Designing a minibinder for a Rhodocyclus STAS/SEC14 domain-containing protein

The binder covers a largely hydrophobic surface of its target, a STAS/SEC14 domain-containing protein from Rhodocyclus. Helices and neighbouring loops there present aromatic rings, aliphatic side chains and a few charges.

Target sequence: MILTDRQPHRVEVTVLGEFELADFKQFETLFDEVLAGDAPVDLYFDLRGMAGFTVDVAWEEVVFSRQHGKDFRRIAVIAEHRWEAWAVWLTKLSAQAELRVFADEEGARGWLAGAL

Starting binder, 73 residues: NEEEREAQEFIMELMEIVYEAFRSGKISKREARRLARRMRRKLRSMNLSERNRELLEVMIDRMLEILLEIADQ

The two are predicted to dock like this:
């Protein structure tokens, strides 16, 4: 499941347990709403509570990235251990956006709010 | 089901390869290409739907791109 929060120009997602197709589609709906308001969009993903993901999420991510490859500015990922590999994996999907991995919320939010 | 589980395990194996290379910072372009060939060979031996086969081919290509970038550093 996911928890979501809508900010001006930013979508915030916290993953809890299994990241399933319904969760990804919930994220996509929110992303489309924020994008319609003003592009590009910042993303904030907290993966510390993620236990895994389903194969259909992996496919949906590929489709989503191909569809929105120029719609991102900054993608902040909070991850530990092997979910850092998933963040590294994502750097190839967002060649147009800046992506950084953080250990906590303060670093991620500071970067998304700053000029650096 | 069995196909879904096999595809998940394959993706996790690809991600573990990337994680190990990223963490060590040491992989050659030759080793990266060898790993991609190994995973393509494994994929050919799997009994998968056309849809899942296409996904796993994309995932192998992505793994190779990441490994080659690590090797360039």
């Amino acid at each position: 499941m996911i928890l979501t929060d809508r900010q001006p120009h930013r979508v915030e997602v916290t993953v809890l347990g299994e990241f399933e197709l319904a969760d990804f589609k919930q994220f996509e709906t929110l992303f489309d709403e924020v994008l319609a308001g003003d592009a590009p969009v910042d993303l904030y993903f907290d993966l510390r509570g993620m236990a895994g993901f389903t194969v259909d999420v992996a496919w949906e991510e590929v489709v989503f990235s191909r569809q929105h490859g120029k719609d991102f500015r900054r993608i902040a990922v909070i991850a530990e251990h092997r979910w850092e590999a998933w963040a590294v994996w994502l750097t190839k999907l967002s060649a147009q956006a800046e992506l950084r991995v953080f250990a906590d919320e303060e670093g991620a939010r500071g970067w998304l709010a700053g000029a650096l | 089901n069995e196909e879904e589980r096999e595809a998940q395990e394959f993706i996790m194996e690809l991600m573990e390869i990337v994680y190990e290379a990223f963490r060590s910072g040491k992989i050659s372009k030759r080793e990266a290409r060898r790993l991609a060939r190994r995973m393509r060979r494994k994929l050919r031996s799997m009994n998968l739907s056309e849809r899942n086969r296409e996904l796993l081919e994309v995932m192998i290509d992505r793994m190779l791109e990441i490994l080659l970038e690590i090797a360039d550093q």

All structures and outcomes here come from computation, and none is measured at the bench. Each step applies its swaps to the baseline, the best design so far, and they carry forward only where stated. Target residues are marked as such; all others belong to the binder.

Step 1. What does Met59Arg/Glu69Phe do? Prediction: The effect is negative. Met59, in helix 3, rests against target Ala58, Val62 and Trp89, while Glu69 grazes target Lys92. The variant cannot be placed reliably, possibly because arginine brings a charge into nonpolar surroundings.

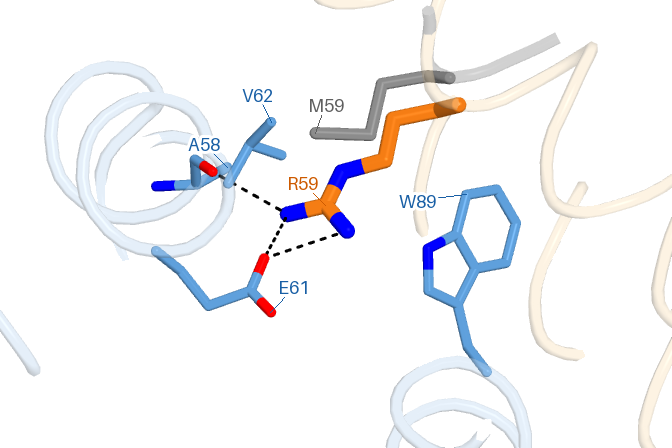
Met59Arg, with the old side chain gray, the new one orange, and target Ala58, Glu61, Val62 and Trp89 blue. The close-ups each come from a single predicted structure, whose polar contacts are dashed; the text counts only contacts that most of the models share.

Step 2. How does Gln8Glu/Leu14Phe fare? Prediction: It underperforms in silico. In helix 1, Gln8 brushes target Phe53, Thr54 and Val55, and Leu14 meets target Trp89. No dependable complex emerges, so the added charge and added bulk cannot be judged separately.

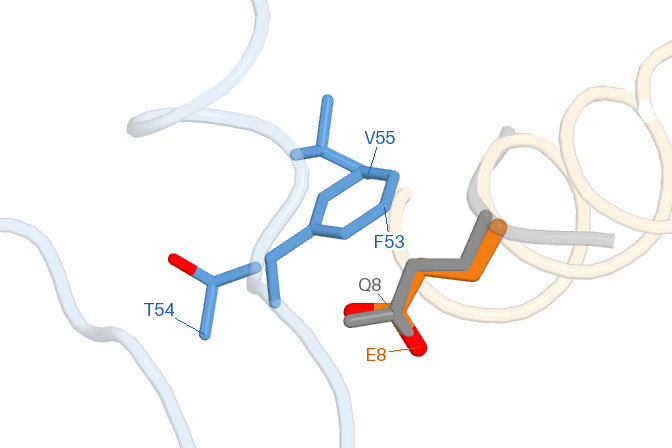
Gln8Glu, overlaid on the baseline pose, beside target Phe53, Thr54 and Val55.

Step 3. What about Met12Phe/Leu14Lys/Glu16Asp/Tyr19His? Prediction: The modelled interface deteriorates. Met12, Leu14 and Tyr19 originally touch target Phe53, Trp89 and Ala85, respectively, and Glu16 has no regular partner. The variant's position is uncertain; its greater polarity may suit this patch poorly.

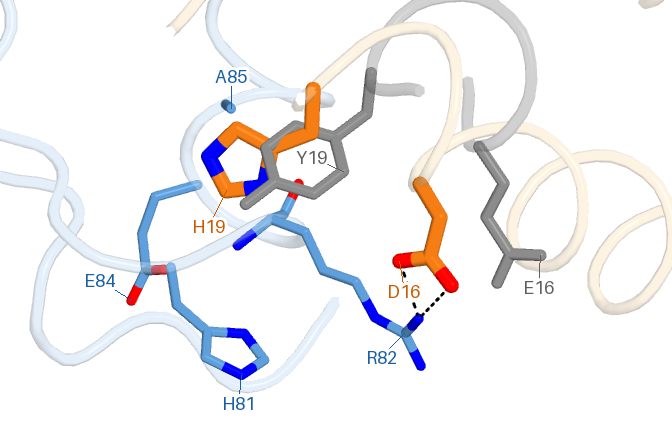
Tyr19His/Glu16Asp near target His81, Arg82, Glu84 and Ala85.

Step 4. What follows from Arg51Met/Met63Ile? Prediction: The pair is predicted to be harmful. Arg51 skims target Trp59, and Met63 leans on target Trp89. Branched isoleucine may fit that ring less well than flexible methionine, but no trustworthy pose is available to check.

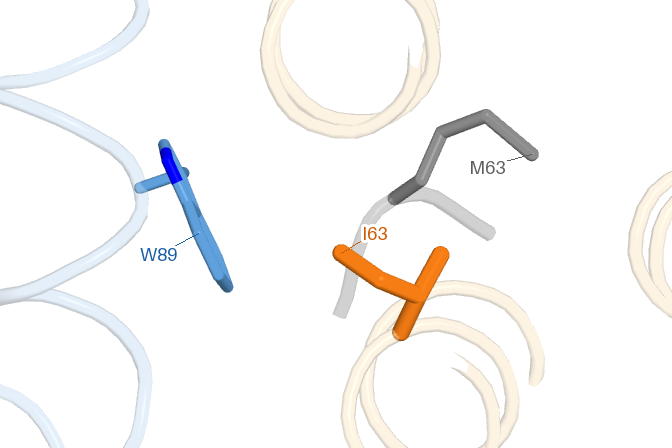
Met63Ile beside target Trp89.

Step 5. How does Glu4Ala/Val18Ala compare? Prediction: It underperforms the baseline in silico. Glu4 lies against target Val55 and Val18 against target Trp89. Trimming both probably removes useful packing, and the variant finds no convincing placement.

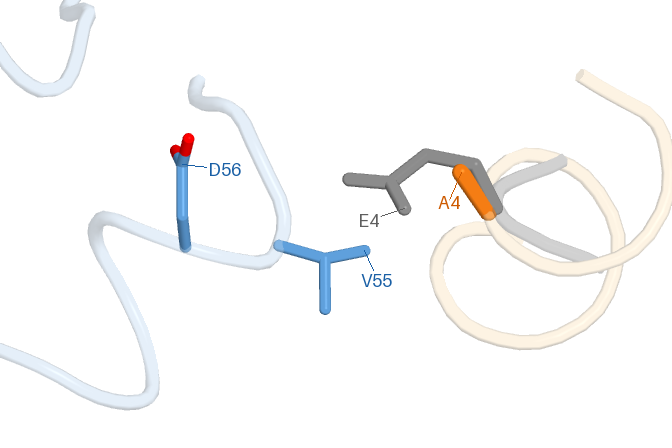
Glu4Ala, overlaid on the baseline pose, near target Val55 and Asp56.

Step 6. What happens with Glu16Arg/Tyr19Phe/Phe22Tyr/Glu54Ala? Prediction: The set is predicted to be tolerated, leaving the baseline in place. Phe19 keeps target Ala85 and adds target Glu84 and Val88, while Tyr22 extends from target Val88 to target Lys92. Arg16 and Ala54 make little or no contact, and Leu14 loses target Trp89. The rearranged packing brings no clear gain.

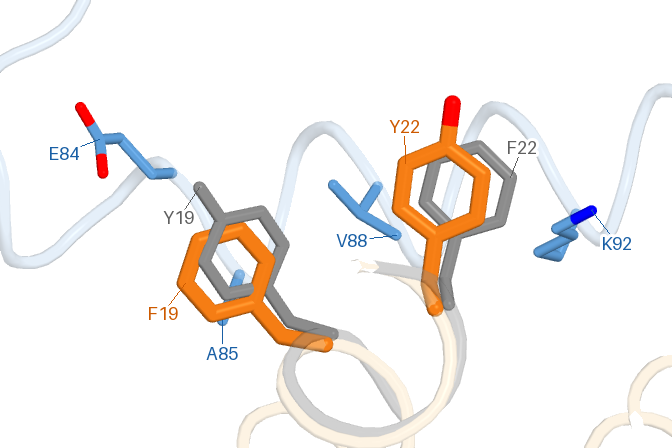
Tyr19Phe/Phe22Tyr, with the old binder overlaid on the new pose, beside target Glu84, Ala85, Val88 and Lys92.

Step 7. What does Val18Leu/Val58Pro bring? Prediction: The predicted effect is negative. Val18 sits on target Trp89, whereas Val58 only brushes target Val62 and Arg66. Proline lacks the backbone NH a helix needs, so a disturbed helix 3 could explain why no clear binding mode remains.

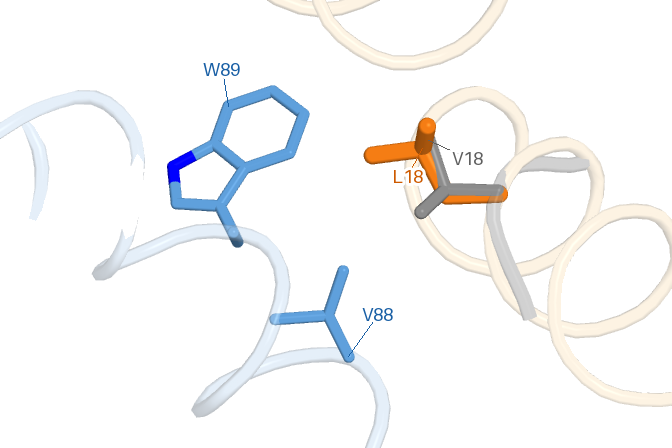
Val18Leu, overlaid on the baseline pose, beside target Val88 and Trp89.

Step 8. How does Leu14Trp/Tyr19Leu/Arg51Tyr/Met59Ile fare? Prediction: It is predicted to be harmless but no better, so the baseline stays. Leu19 adds target Val88, and Tyr51 reaches target Asp56. Ile59 trades target Val62 and Trp89 for target Trp59, and positions 14, 18 and 62 also lose their packing against target Trp89. Gains and losses appear to cancel.

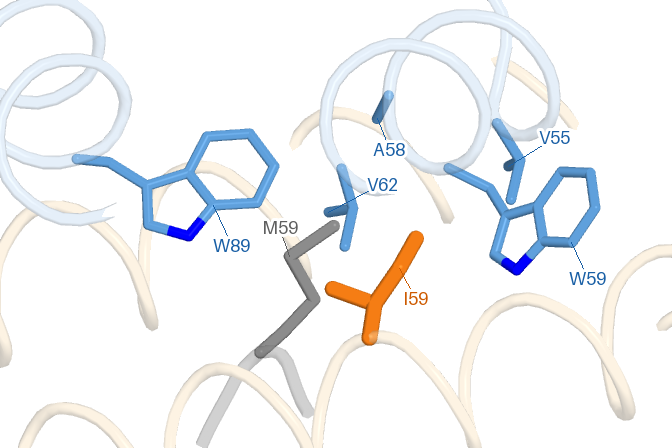
Met59Ile among target Val55, Ala58, Trp59, Val62 and Trp89.

Step 9. What about Glu4Val/Phe22Asp/Arg51Phe? Prediction: The combination is predicted to be damaging. Beforehand, Glu4 contacts target Val55, Phe22 covers target Val88, and Arg51 grazes target Trp59. The new arrangement is too uncertain for contacts to explain the decline.

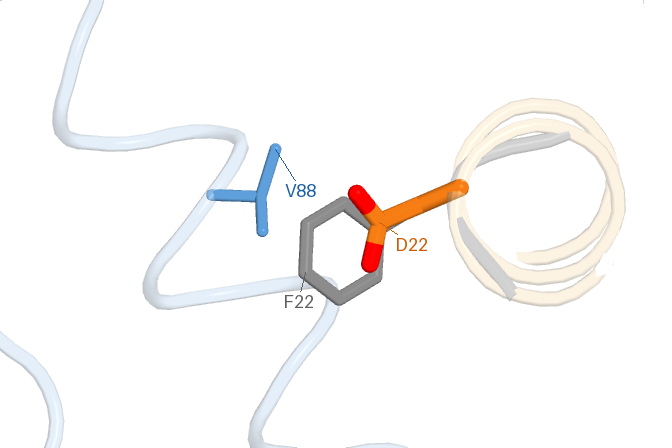
Phe22Asp, overlaid on the baseline pose, beside target Val88.

Step 10. What does Met15Phe/Phe22Asp do? Prediction: The modelled interface improves greatly, and this becomes the baseline. Where Met15 touches target Trp86 and Trp89, Phe15 also reaches target Phe53 and Ala85, apparently filling an aromatic hollow. Asp22 retains target Val88 and forms a salt bridge with target Lys92. Ile11 gains target Val55 and Ala58. Neither swap is isolated, and step 9 shows that Asp22 does not guarantee a gain.

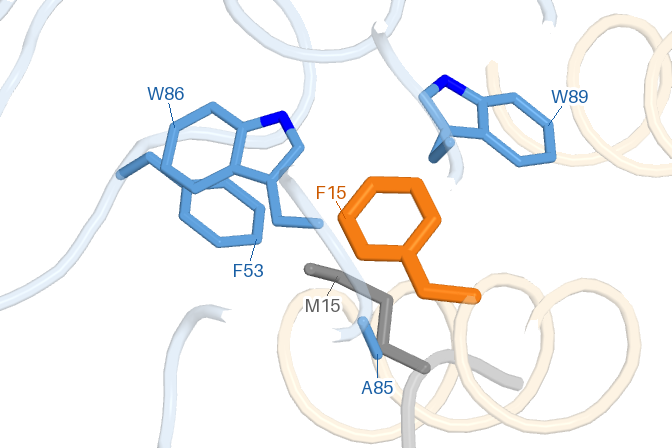
Met15Phe among target Phe53, Ala85, Trp86 and Trp89.

Step 11. How does Glu4Asp/Met63Tyr compare? Prediction: The effect is strongly negative. In the baseline, Glu4 hydrogen-bonds to the backbone of target Val55, and Met63 lies against target Trp89. Shorter aspartate may miss that bond and tyrosine may crowd the ring, though the variant yields no reliable geometry.

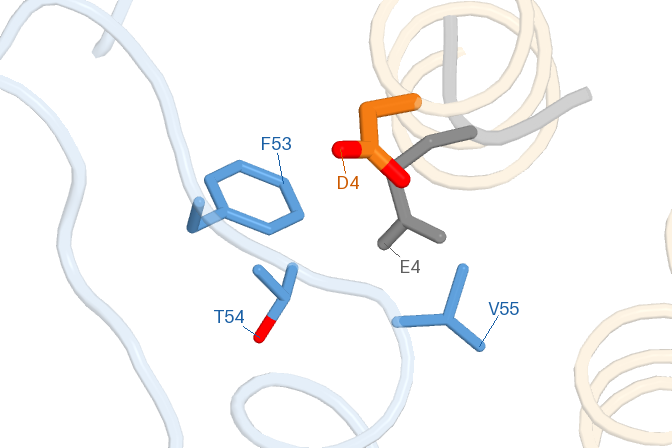
Glu4Asp near target Phe53, Thr54 and Val55.

Step 12. What follows from Glu4Asp/Arg62Ser? Prediction: The predicted effect is about neutral, and the baseline holds. Asp4 loses the backbone hydrogen bond. Ser62 keeps target Trp89 and gives up target Val62 and Leu93, but removes a positive charge near target Arg66, which may compensate. That Asp4 is tolerated here points to Tyr63 as the likelier problem in step 11.

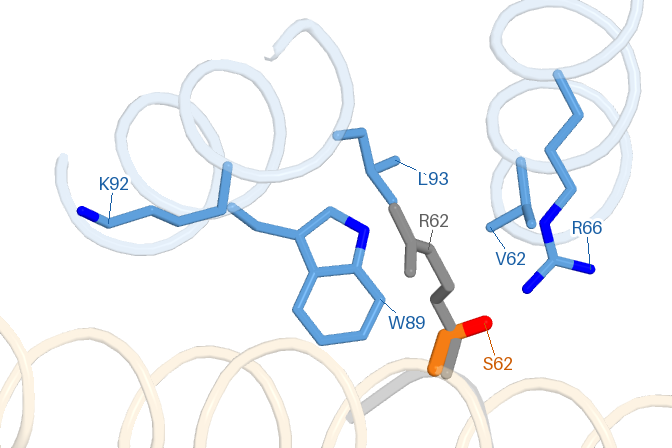
Arg62Ser among target Val62, Arg66, Trp89, Lys92 and Leu93.

Step 13. What happens with Glu16Asp/Leu56Ala/Arg62Lys/Ile66Arg? Prediction: It underperforms badly in silico. Glu16 and Leu56, which touch target Ala85 and Val55 respectively, are shortened, while position 62 stays positive. Ile66 rests on target Trp89 and Lys92, so arginine there may repel the lysine. Without a credible pose, this remains an inference.

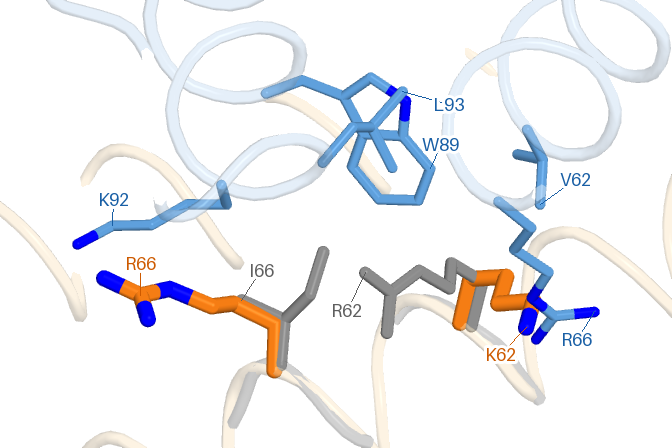
Arg62Lys/Ile66Arg, overlaid on the baseline pose, near target Arg66, Trp89, Lys92 and Leu93.

Step 14. What does Phe15Tyr/Asp22Met/Arg62Gln bring? Prediction: The modelled interface deteriorates sharply. Tyr15 keeps the same neighbours, but its hydroxyl may be costly to bury. Met22 still touches target Val88 and Lys92 without the salt bridge, and Gln62 loses target Leu93. Any of these could contribute.

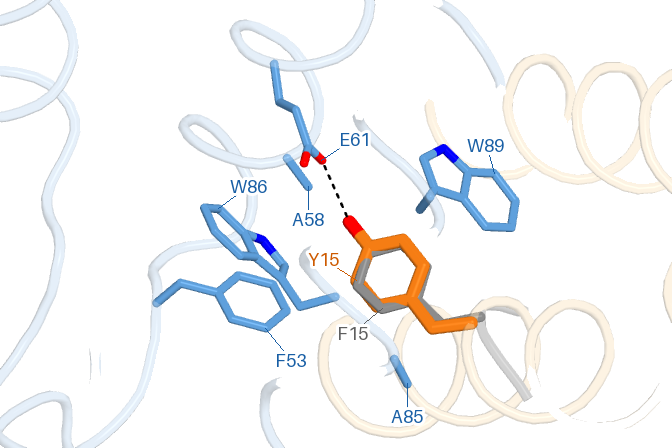
Phe15Tyr among target Phe53, Ala58, Glu61, Ala85, Trp86 and Trp89.

Step 15. How does Gln8Val/Met12Glu/Leu55Ile fare? Prediction: It is predicted to be advantageous, and all three swaps carry forward. Val8 keeps target Phe53 and adds target Thr54. Glu12 holds target Phe53 but leaves target Trp83, and Ile55 keeps target Val55 and Trp59 but leaves target Asp56. Valine may fit the loop more snugly, yet Glu65 loses its salt bridge to target Arg66, so the contacts explain the gain poorly.

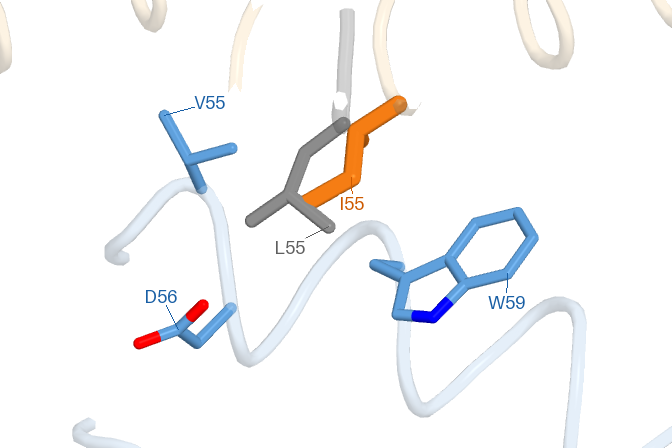
Leu55Ile beside target Val55, Asp56 and Trp59.

Step 16. What about Arg44Lys/Asn47Arg/Met59Leu/Arg62Glu? Prediction: It outperforms the baseline in silico and replaces it. Glu62 gives up arginine's hydrogen bond to the backbone of target Lys92, but forms a salt bridge with target Arg66 while staying against target Trp89 and Leu93. Leu59 loosens the contact with target Ala58, and positions 44 and 47 have no lasting target partners. The charge reversal is the likeliest cause, though it is not tested alone.

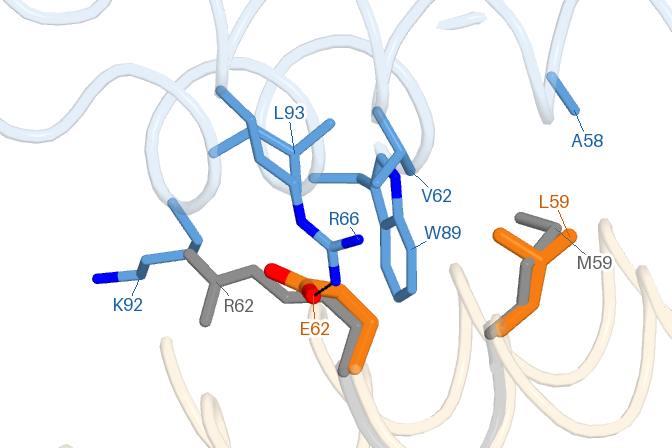
Arg62Glu/Met59Leu near target Ala58, Val62, Arg66, Trp89 and Leu93.

Step 17. What follows from Ile11Tyr/Asn52Glu/Glu62Ser? Prediction: The set is predicted to be very harmful. Tyr11 keeps target Phe53, Val55 and Ala58 and hydrogen-bonds to the backbone of target Phe53. Its bulk may displace neighbours, however: Glu4 loses its backbone bond, and Val8 leaves target Phe53 and Thr54. Ser62 forfeits the salt bridge and target Leu93, while position 52 remains peripheral.

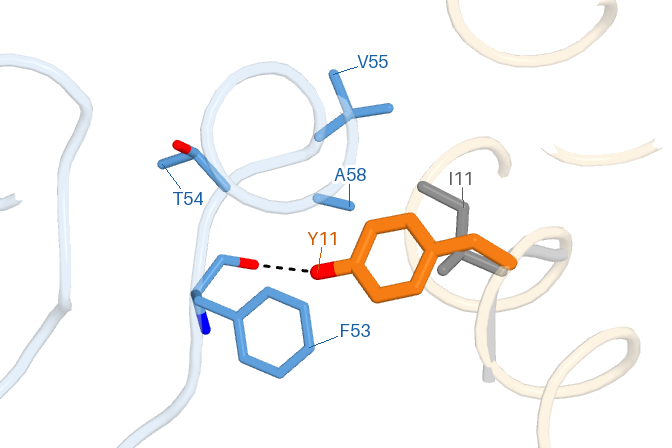
Ile11Tyr beside target Phe53, Thr54, Val55 and Ala58.

Step 18. What does Ile11Tyr/Phe15Met/Asp22Leu do? Prediction: The predicted effect is strongly negative. The swaps enlarge position 11 beside target Phe53, remove the ring that meets target Trp86 and Trp89, and erase the charge paired with target Lys92. Together these plausibly explain why the binder has no well-defined placement.

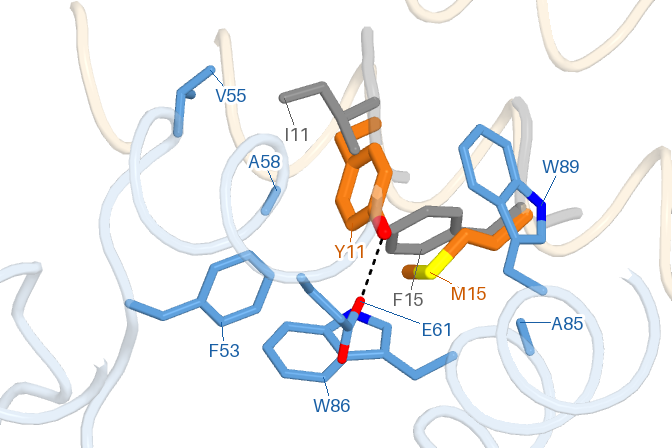
Ile11Tyr/Phe15Met among target Phe53, Val55, Ala58, Trp86 and Trp89.

The best design is that of step 16, which also carries the swaps from steps 10 and 15. It far outperforms the start in silico, and its interface is predicted with confidence.

Final sequence: NEEEREAVEFIEELFEIVYEADRSGKISKREARRLARRMRRKLKSMRLSERNREILEVLIDEMLEILLEIADQ

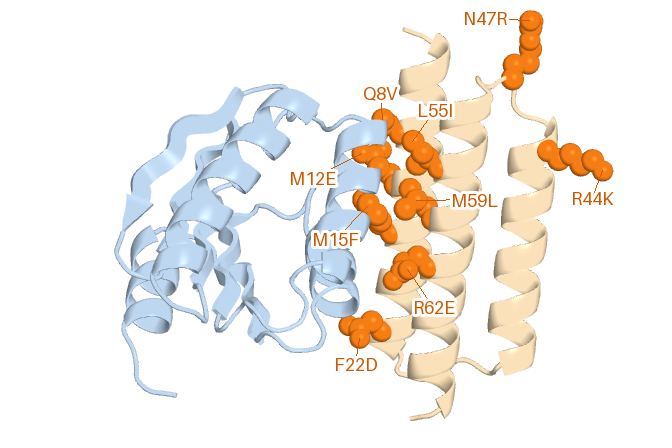
The whole final complex, with the target pale blue, the binder pale orange, and side chains that differ from the start as orange spheres.

What does this target want from a binder? The predictions favor a nonpolar face built from helices 1 and 3. Phenylalanine at 15 sits among target Phe53, Trp86 and Trp89. Compact aliphatic side chains at 8 and 11 cover target Phe53, those at 55 and 58 meet target Trp59, and Val18, Met63 and Ile66 surround target Trp89.

Around that core, they favor complementary charges: acids at 22 and 62, facing target Lys92 and Arg66. In the final model, Arg51 also pairs with target Asp56, while Tyr19 hydrogen-bonds to target Glu84 and Glu4 to the backbone of target Val55, though these positions tolerate some change.

The predictions disfavor designs with tyrosine at 11, 15 or 63, proline in helix 3, alanine at both 4 and 18, or positive charge at 14, 59 or 66. Because every swap comes with others, each of these preferences is inferred from combinations.